The target was a carboxypeptidase regulatory-like domain-containing protein from Chitinophagaceae.

Target sequence: MKKTFVTLIAVCATVISLHAFRSNQTTGIKGSILPAEATVSYVWAINGTDSIKVQPVKGSFALAVKAGTYKVVIDATDPYKDAVIEKVEVKEGQVTDLGEIKLMQ

Starting nanobody, numbered sequentially along the chain: EVQLVESGGGLVQPGGSLRLSCAASGFTFSSYKMSWVRQAPGKGLEWIGRIFVQGFAVYNPSLKSLVTISRDNSKNTLYLQMNSLRAEDTATYYCATEVNPDGITGRAYWGQGTTVTVSS

The two are predicted to dock like this:
């Protein structure tokens, strides 16, 4: 009983490790916001009625989303205006890089 | 002075629909994004959604099938359309904005709220 139980646990651990090793392809959107001191509430990725948000960290952001076409919104705080990037295409297994996004006042 | 005044609340039957209005004054309405928030009796604040100056909106995922936010810049008015109302949608509904009328960091402004009661 103890020997059989240990063997079963080892098999499960191996399977979990293999799945974790294979699962890390990223589908998403990334970018950087300038100036770095701009206060931004969220970066939104919008596809129809669906939306996903993140907070940028030191101006950098990454969103994990499904493949599709998105509107990306930099939801800025005064004195900076929101930035809107239309028709952002995301393909399965790829990260779409928007580069540097310069906020206007 | 910035003012937000909600209206259109009242008693409605389950399954019914209601449109709330938020009349804005004291700032250039068309230049600011707007939000809806609600508070059920004895509960905390629940964010409903936000409409951007371009007219598109983002929503609380748990409410997105029940609500639609729109704006009419010619009337300085924000709207919340609610459909298929349930007893749990009983709450006071507020509109809100963050404006910067003096060029200093924006302040949050809230209306007084309008109460919606969903009951048979």
């Amino acid at each position: 009983m103890k020997k059989t139980f240990v063997t079963l646990i080892a098999v499960c651990a191996t399977v979990i490790s293999l799945h974790a090793f294979r699962s890390n392809q990223t589908t998403g959107i990334k970018g950087s916001i300038l100036p770095a001191e701009a206060t931004v509430s969220y970066v939104w990725a919008i596809n129809g009625t669906d939306s996903i948000k993140v907070q940028p960290v030191k101006g950098s952001f990454a969103l994990a989303v499904k493949a599709g076409t998105y509107k990306v919104v930099i939801d800025a705080t005064d004195p900076y205006k929101d930035a809107v990037i239309e028709k952002v295409e995301v393909k399965e297994g790829q990260v779409t890089d928007l580069g540097e996004i310069k906020l206007m006042q | 002075e910035v003012q937000l005044v909600e209206s259109g609340g009242g008693l409605v039957q389950p399954g019914g629909s209601l449109r709330l209005s938020c009349a804005a004054s004291g700032f250039t309405f068309s230049s600011y994004k707007m939000s809806w928030v609600r508070q059920a009796p004895g509960k905390g604040l629940e964010w409903i959604g936000r409409i951007f100056v371009q007219g598109f909106a983002v929503y609380n995922p748990s409410l997105k099938s029940l609500v639609t936010i729109s704006r009419d810049n010619s009337k300085n008015t924000l709207y919340l359309q609610m459909n298929s109302l349930r007893a749990e949608d009983t709450a006071t509904y507020y509109c809100a904005t963050e404006v910067n009328p003096d060029g200093i960091t924006g302040r949050a402004y809230w209306g007084q709220g309008t109460t919606v009661t969903v009951s048979s």

All structures and binding changes reported here were predicted computationally, not observed in experiments.

## Design 1

Per the model, substituting F to R at position 52, Y to N at position 59 and E to L at position 98 probably impaired target recognition severely. No reliable pose emerged. Binder F52 had rested against target V73 and D75, while the other two residues were peripheral. Losing the ring was a plausible cause, though not an isolated one. The starting nanobody remained the template, the sequence on which further substitutions were made.

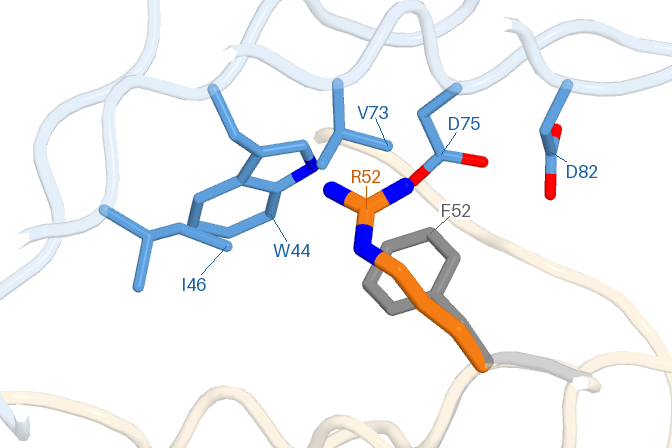
F to R at position 52, overlaid on the template pose near target W44, I46, V73, D75 and D82, with the old side chain gray, the new orange and target residues blue. Dashes in these pictures mark polar contacts in a single prediction; a bond that most other predictions lack is treated as absent in the text.

## Design 2

Following R to H at position 50, F to I at position 56 and G to Q at position 106, the nanobody was predicted to bind less tightly. Binder H50 lacked arginine's salt bridge to target D75, and I56 retained target K71, V73 and V84 but lost I46. Binder K33 also lost its packing against target D82. New packing by binder Q106 and Q54, against target D78 and V84 respectively, apparently did not compensate, and the template was retained.

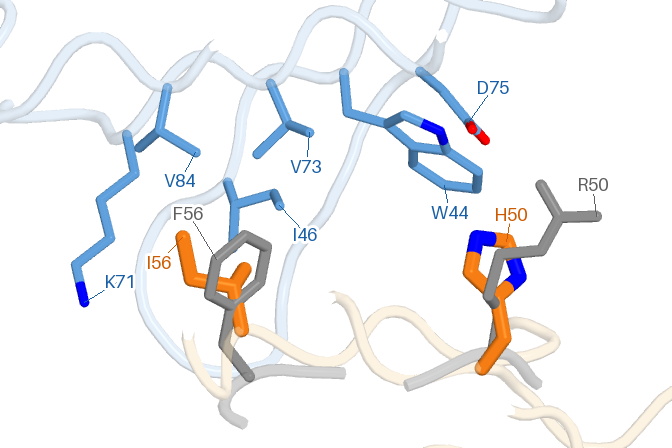
F to I at position 56 and R to H at position 50, with target W44, I46, K71, V73, D75 and V84.

## Design 3

Once R to P at position 50, V to L at position 58 and N to S at position 100 were introduced, the modelled interaction weakened greatly. The variant could not be placed with confidence and was dropped. Proline cannot reproduce the salt bridge from binder R50 to target D75, and may also have distorted the backbone.

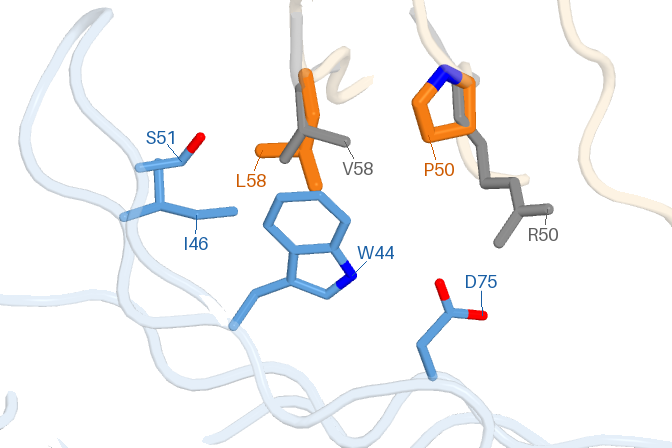
V to L at position 58 and R to P at position 50, overlaid on the template pose near target W44, I46, S51 and D75.

## Design 4

All told, the variant with R to Y at position 50, F to I at position 52 and G to A at position 106 was predicted to bind far more weakly. Its pose was uncertain, and the template stood. Binder R50 and F52 had both met target D75, so removing the charge and the ring together probably undermined that patch.

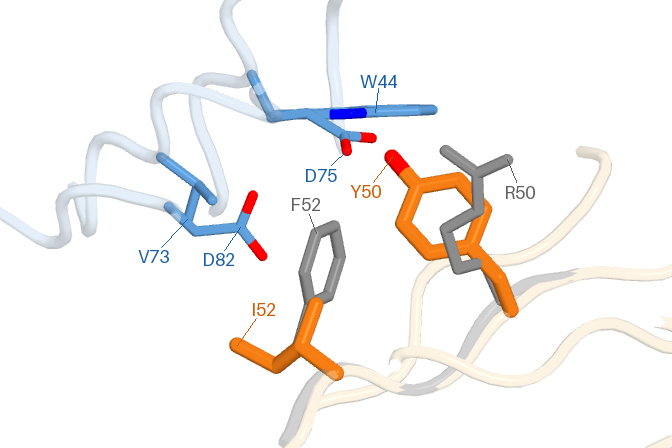
F to I at position 52 and R to Y at position 50, overlaid on the template pose near target W44, V73, D75 and D82.

## Design 5

With F to R at position 52, N to Y at position 100 and G to Y at position 106, predicted binding went down sharply. No dependable complex was obtained, and nothing was kept. Although arginine might have paired with target D75, it was probably a poor replacement for phenylalanine against the nonpolar target V73.

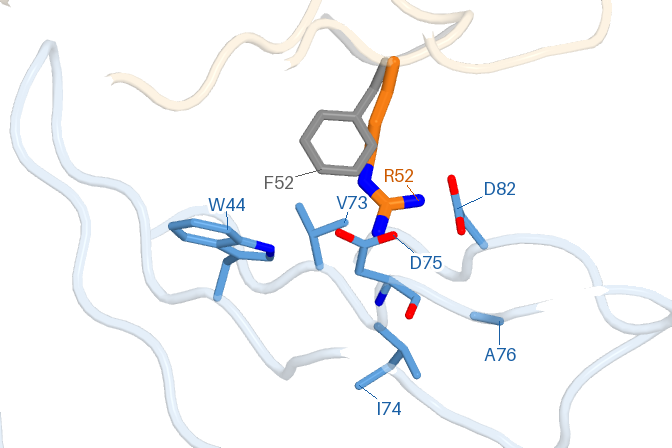
F to R at position 52, overlaid on the template pose near target W44, V73, I74, D75, A76 and D82.

## Design 6

For the variant carrying K to V at position 33, N to K at position 100 and G to H at position 106, computed affinity was far below the template's. It lacked a credible pose and was discarded. Binder K33 had formed salt bridges with target D75 and D82 and a hydrogen bond to the backbone of A76, none of which a valine side chain can supply.

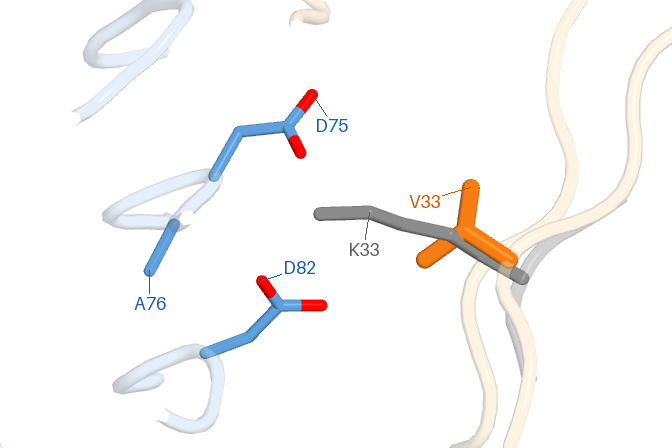
K to V at position 33, overlaid on the template pose near target D75, A76 and D82.

## Design 7

According to the model, V to F at position 58, Y to S at position 59 and N to R at position 100 probably damaged recognition badly. The binding mode was unresolved, and the template was unchanged. Binder V58 had fitted against target W44 and I46, where a phenyl ring may have been too bulky despite being hydrophobic.

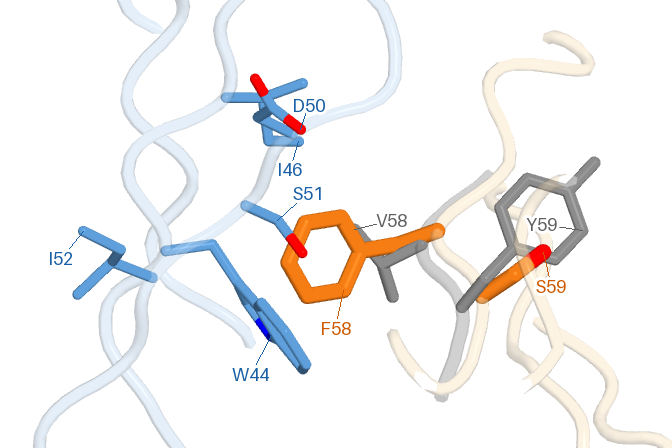
V to F at position 58 and Y to S at position 59, overlaid on the template pose near target W44, I46, D50, S51 and I52.

## Design 8

After Q to E at position 54, V to D at position 58 and V to N at position 99, the nanobody was expected to bind much less tightly. It had no trustworthy pose and was set aside. Aspartate at binder position 58 would have put a charge against the nonpolar target W44 and I46, probably at a high cost in lost hydration.

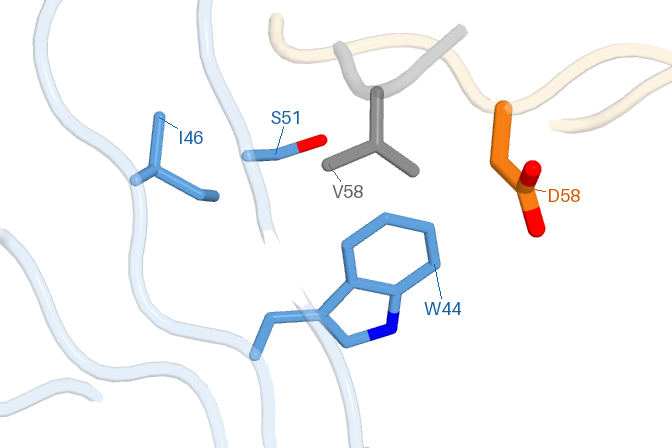
V to D at position 58, with target W44, I46 and S51.

## Design 9

When Q to D at position 54, V to W at position 58 and Y to D at position 59 were introduced, the predicted interaction weakened drastically. Placement was again doubtful, and the template stayed. Tryptophan may have crowded target W44 and I46, and the added carboxylates may have been repelled by the target's acidic residues.

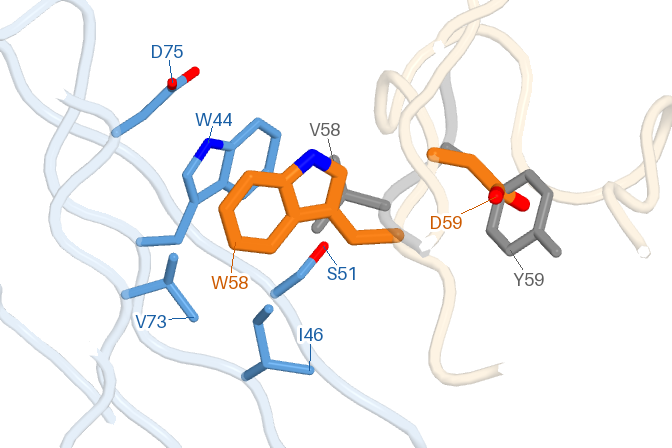
V to W at position 58 and Y to D at position 59, with target W44, I46, S51, V73 and D75.

## Design 10

Overall, the variant with N to D at position 100, I to G at position 104 and A to S at position 108 was predicted to bind about as well as the template. Binder N100 had hydrogen-bonded to target D78, whereas D100 brought a like charge close to it. Binder G104 only grazed that aspartate, and S108 made no stable contact. The contacts did not explain why the apparent repulsion cost so little. The substitutions were not adopted.

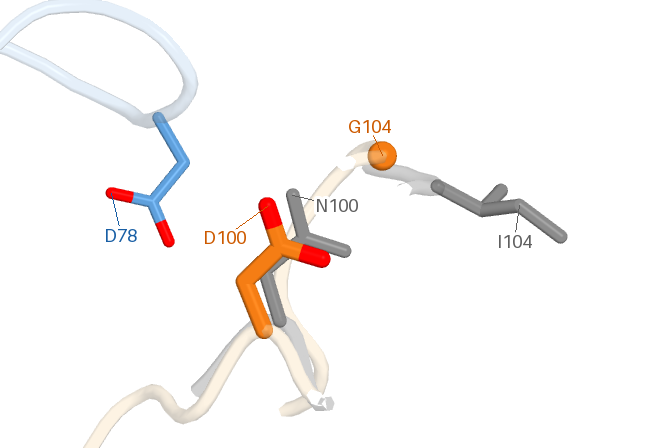
N to D at position 100 and I to G at position 104, with target D78.

## Design 11

With K to Y at position 33, R to N at position 50 and V to R at position 99, computed binding fell steeply. The variant found no convincing pose and was rejected. Both binder cations that had paired with target D75 were gone, and an arginine at position 99, previously near target D78, apparently could not stand in for them.

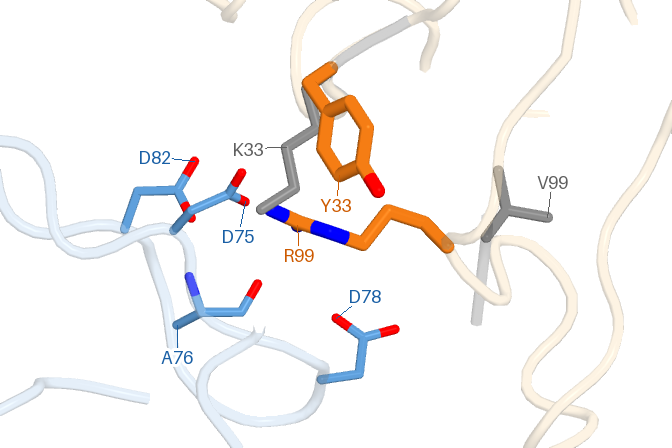
K to Y at position 33 and V to R at position 99, overlaid on the template pose near target D75, A76, D78 and D82.

## Design 12

For the variant combining I to G at position 104, T to S at position 105 and A to G at position 108, predicted affinity was higher than the template's. None of these positions contacted the target steadily, before or after. Elsewhere in CDR3, however, binder N100 shifted its packing from target D78 to Y42, and binder P101 gained contact with target Y42 and W44. The smaller residues may have let the loop settle against these aromatic rings. This design became the template.

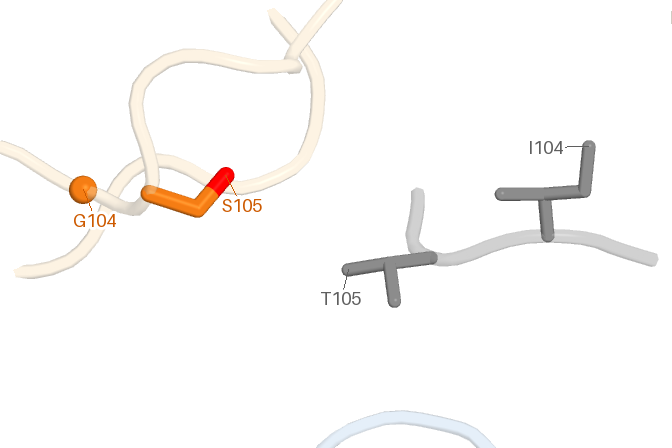
T to S at position 105 and I to G at position 104, with the old binder overlaid on the new pose and no target residue near enough to draw.

## Design 13

Per the model, F to Y at position 52, F to N at position 56 and P to L at position 101 probably impaired recognition greatly. No pose was well supported, and the template held. Binder F56 had lain across target I46, K71, V73 and V84, a largely nonpolar surface that asparagine would probably cover poorly. Replacing binder P101 may also have disturbed packing against target Y42, W44 and K53.

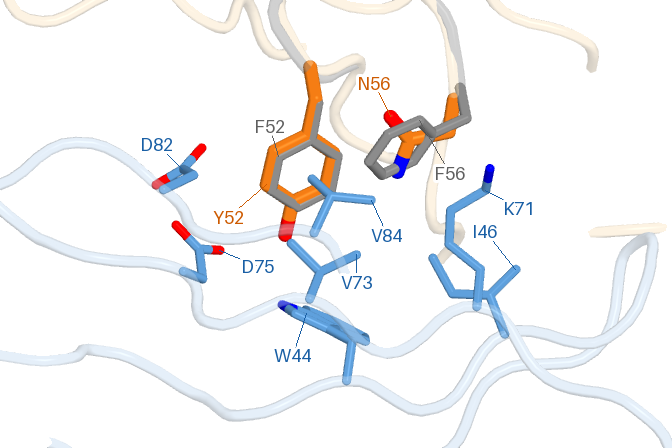
F to Y at position 52 and F to N at position 56, overlaid on the template pose near target W44, I46, K71, V73, D75, D82 and V84.

## Design 14

Following F to D at position 52, F to Y at position 56 and Y to R at position 59, the nanobody was predicted to bind far less tightly. Its orientation was indeterminate, and it was not pursued. Binder D52 would have faced the nonpolar V73 and like-charged D75 of the target, a likely mismatch. The milder tyrosine substitution could not be judged separately.

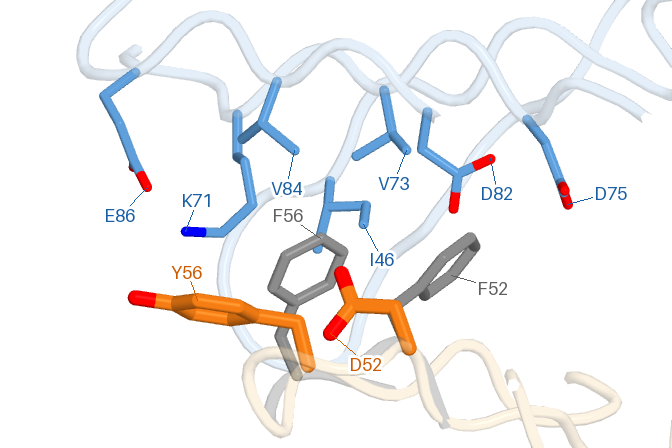
F to Y at position 56 and F to D at position 52, overlaid on the template pose near target I46, K71, V73, D75, D82, V84 and E86.

## Design 15

Once K to Y at position 33, Q to I at position 54 and V to I at position 58 were introduced, the modelled interaction became much weaker. No secure pose resulted, and the template was kept. As in designs 6 and 11, losing the salt bridges from binder K33 to target D75 and D82 was a likely contributor.

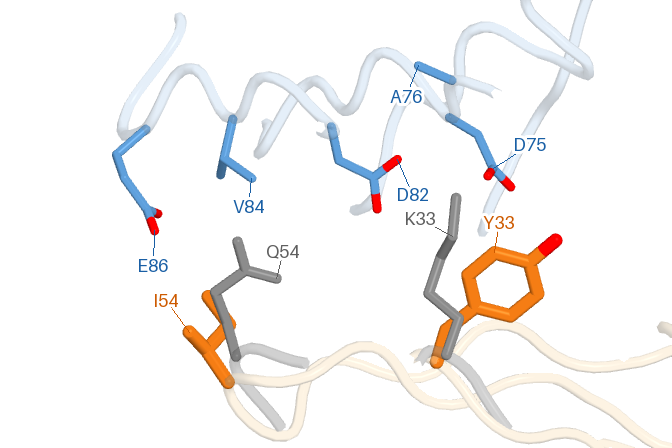
K to Y at position 33 and Q to I at position 54, overlaid on the template pose near target D75, A76, D82, V84 and E86.

## Design 16

Taken as a whole, the variant with S to D at position 31, N to D at position 100 and G to L at position 103 was predicted to bind more strongly. Binder D100 formed a hydrogen bond to target Y42, which asparagine had only leaned against. Positions 31 and 103 still made no lasting contact, and binder P101 lost its packing with target K53.

The same aspartate had sat beside target D78 in design 10. Its value therefore probably depended on the loop arrangement inherited from design 12, although its effect was not isolated. All three substitutions entered the template.

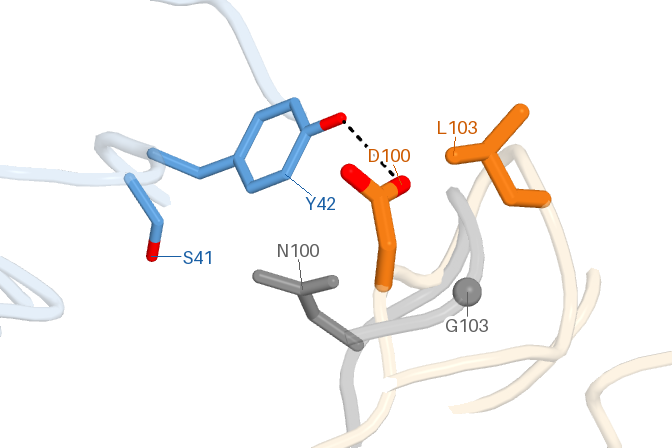
N to D at position 100 and G to L at position 103, with target S41 and Y42.

## Design 17

With D to T at position 100, P to G at position 101 and S to G at position 105, predicted binding dropped sharply. Binder T100 hydrogen-bonded to target D78 instead of Y42, and binder G101 lost proline's contacts with target Y42 and W44. Position 105 remained out of steady contact. The unchanged binder D102 also lost a hydrogen bond to target Y42 and a salt bridge to K53, suggesting that this segment engaged as a unit. The template was retained.

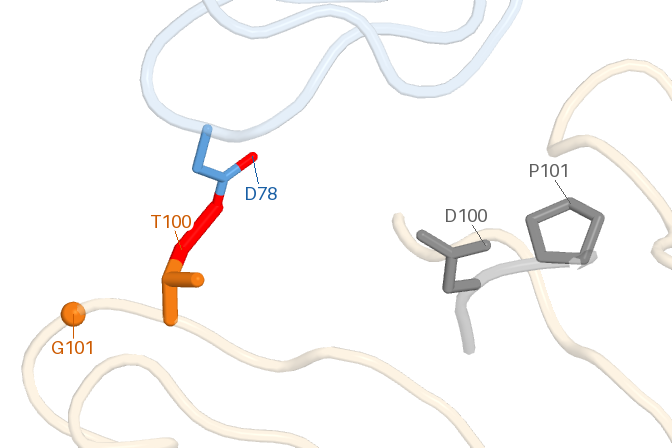
P to G at position 101 and D to T at position 100 near target D78, with the old binder overlaid on the new pose.

## Design 18

For the variant with D to N at position 100, P to D at position 101 and G to A at position 108, computed affinity was far lower than the template's. The pose shifted, binder N100 turned to target D78, and neither D101 nor A108 held a steady contact. Binder D102 again lost target Y42 and K53. Proline may have both covered the aromatic rings and positioned its neighbours. These substitutions were discarded.

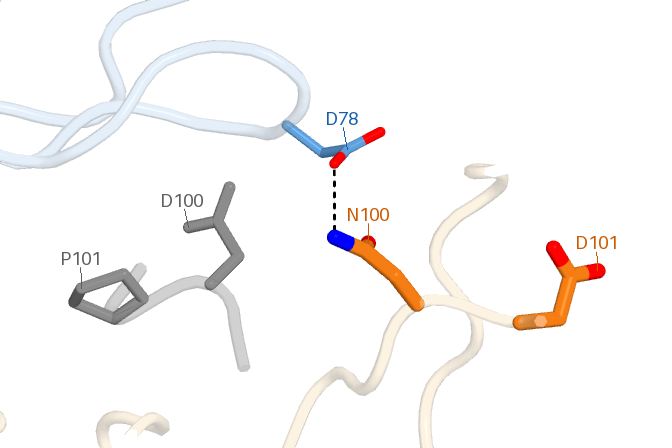
D to N at position 100 and P to D at position 101 near target D78, with the old binder overlaid on the new pose.

## The resulting interface

Design 16 was the best overall, with predicted binding far better than that of the starting nanobody. It combined G104, S105 and G108 from design 12 with its own D31, D100 and L103.

Final sequence: EVQLVESGGGLVQPGGSLRLSCAASGFTFSDYKMSWVRQAPGKGLEWIGRIFVQGFAVYNPSLKSLVTISRDNSKNTLYLQMNSLRAEDTATYYCATEVDPDLGSGRGYWGQGTTVTVSS

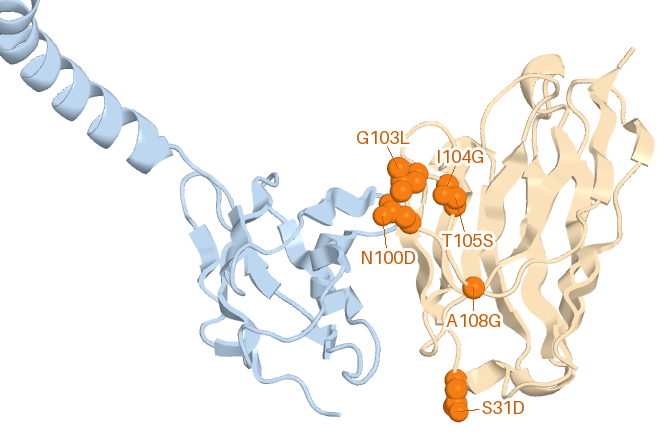
The final complex, with the target pale blue, the binder pale orange and side chains differing from the start as orange spheres.

Because substitutions always came in groups, the preferences of single positions remained inferences. The predictions favored cations at binder K33 and R50, facing target D75 and, for K33, D82. They favored aromatic rings at binder F52 and F56 over the surface around target V73, and a compact hydrophobic V58 against target W44 and I46. Framework W47 and K64, never varied, met target W44 and D50 respectively.

In CDR3, the predictions favored P101 against target Y42 and W44, flanked by D100 and D102 bonding to target Y42, with D102 also pairing with target K53. Small residues at positions 104, 105 and 108 appeared to support that arrangement. They disfavored designs that removed the cations or rings, put bulk or charge at position 58, or replaced the proline and returned the loop to target D78.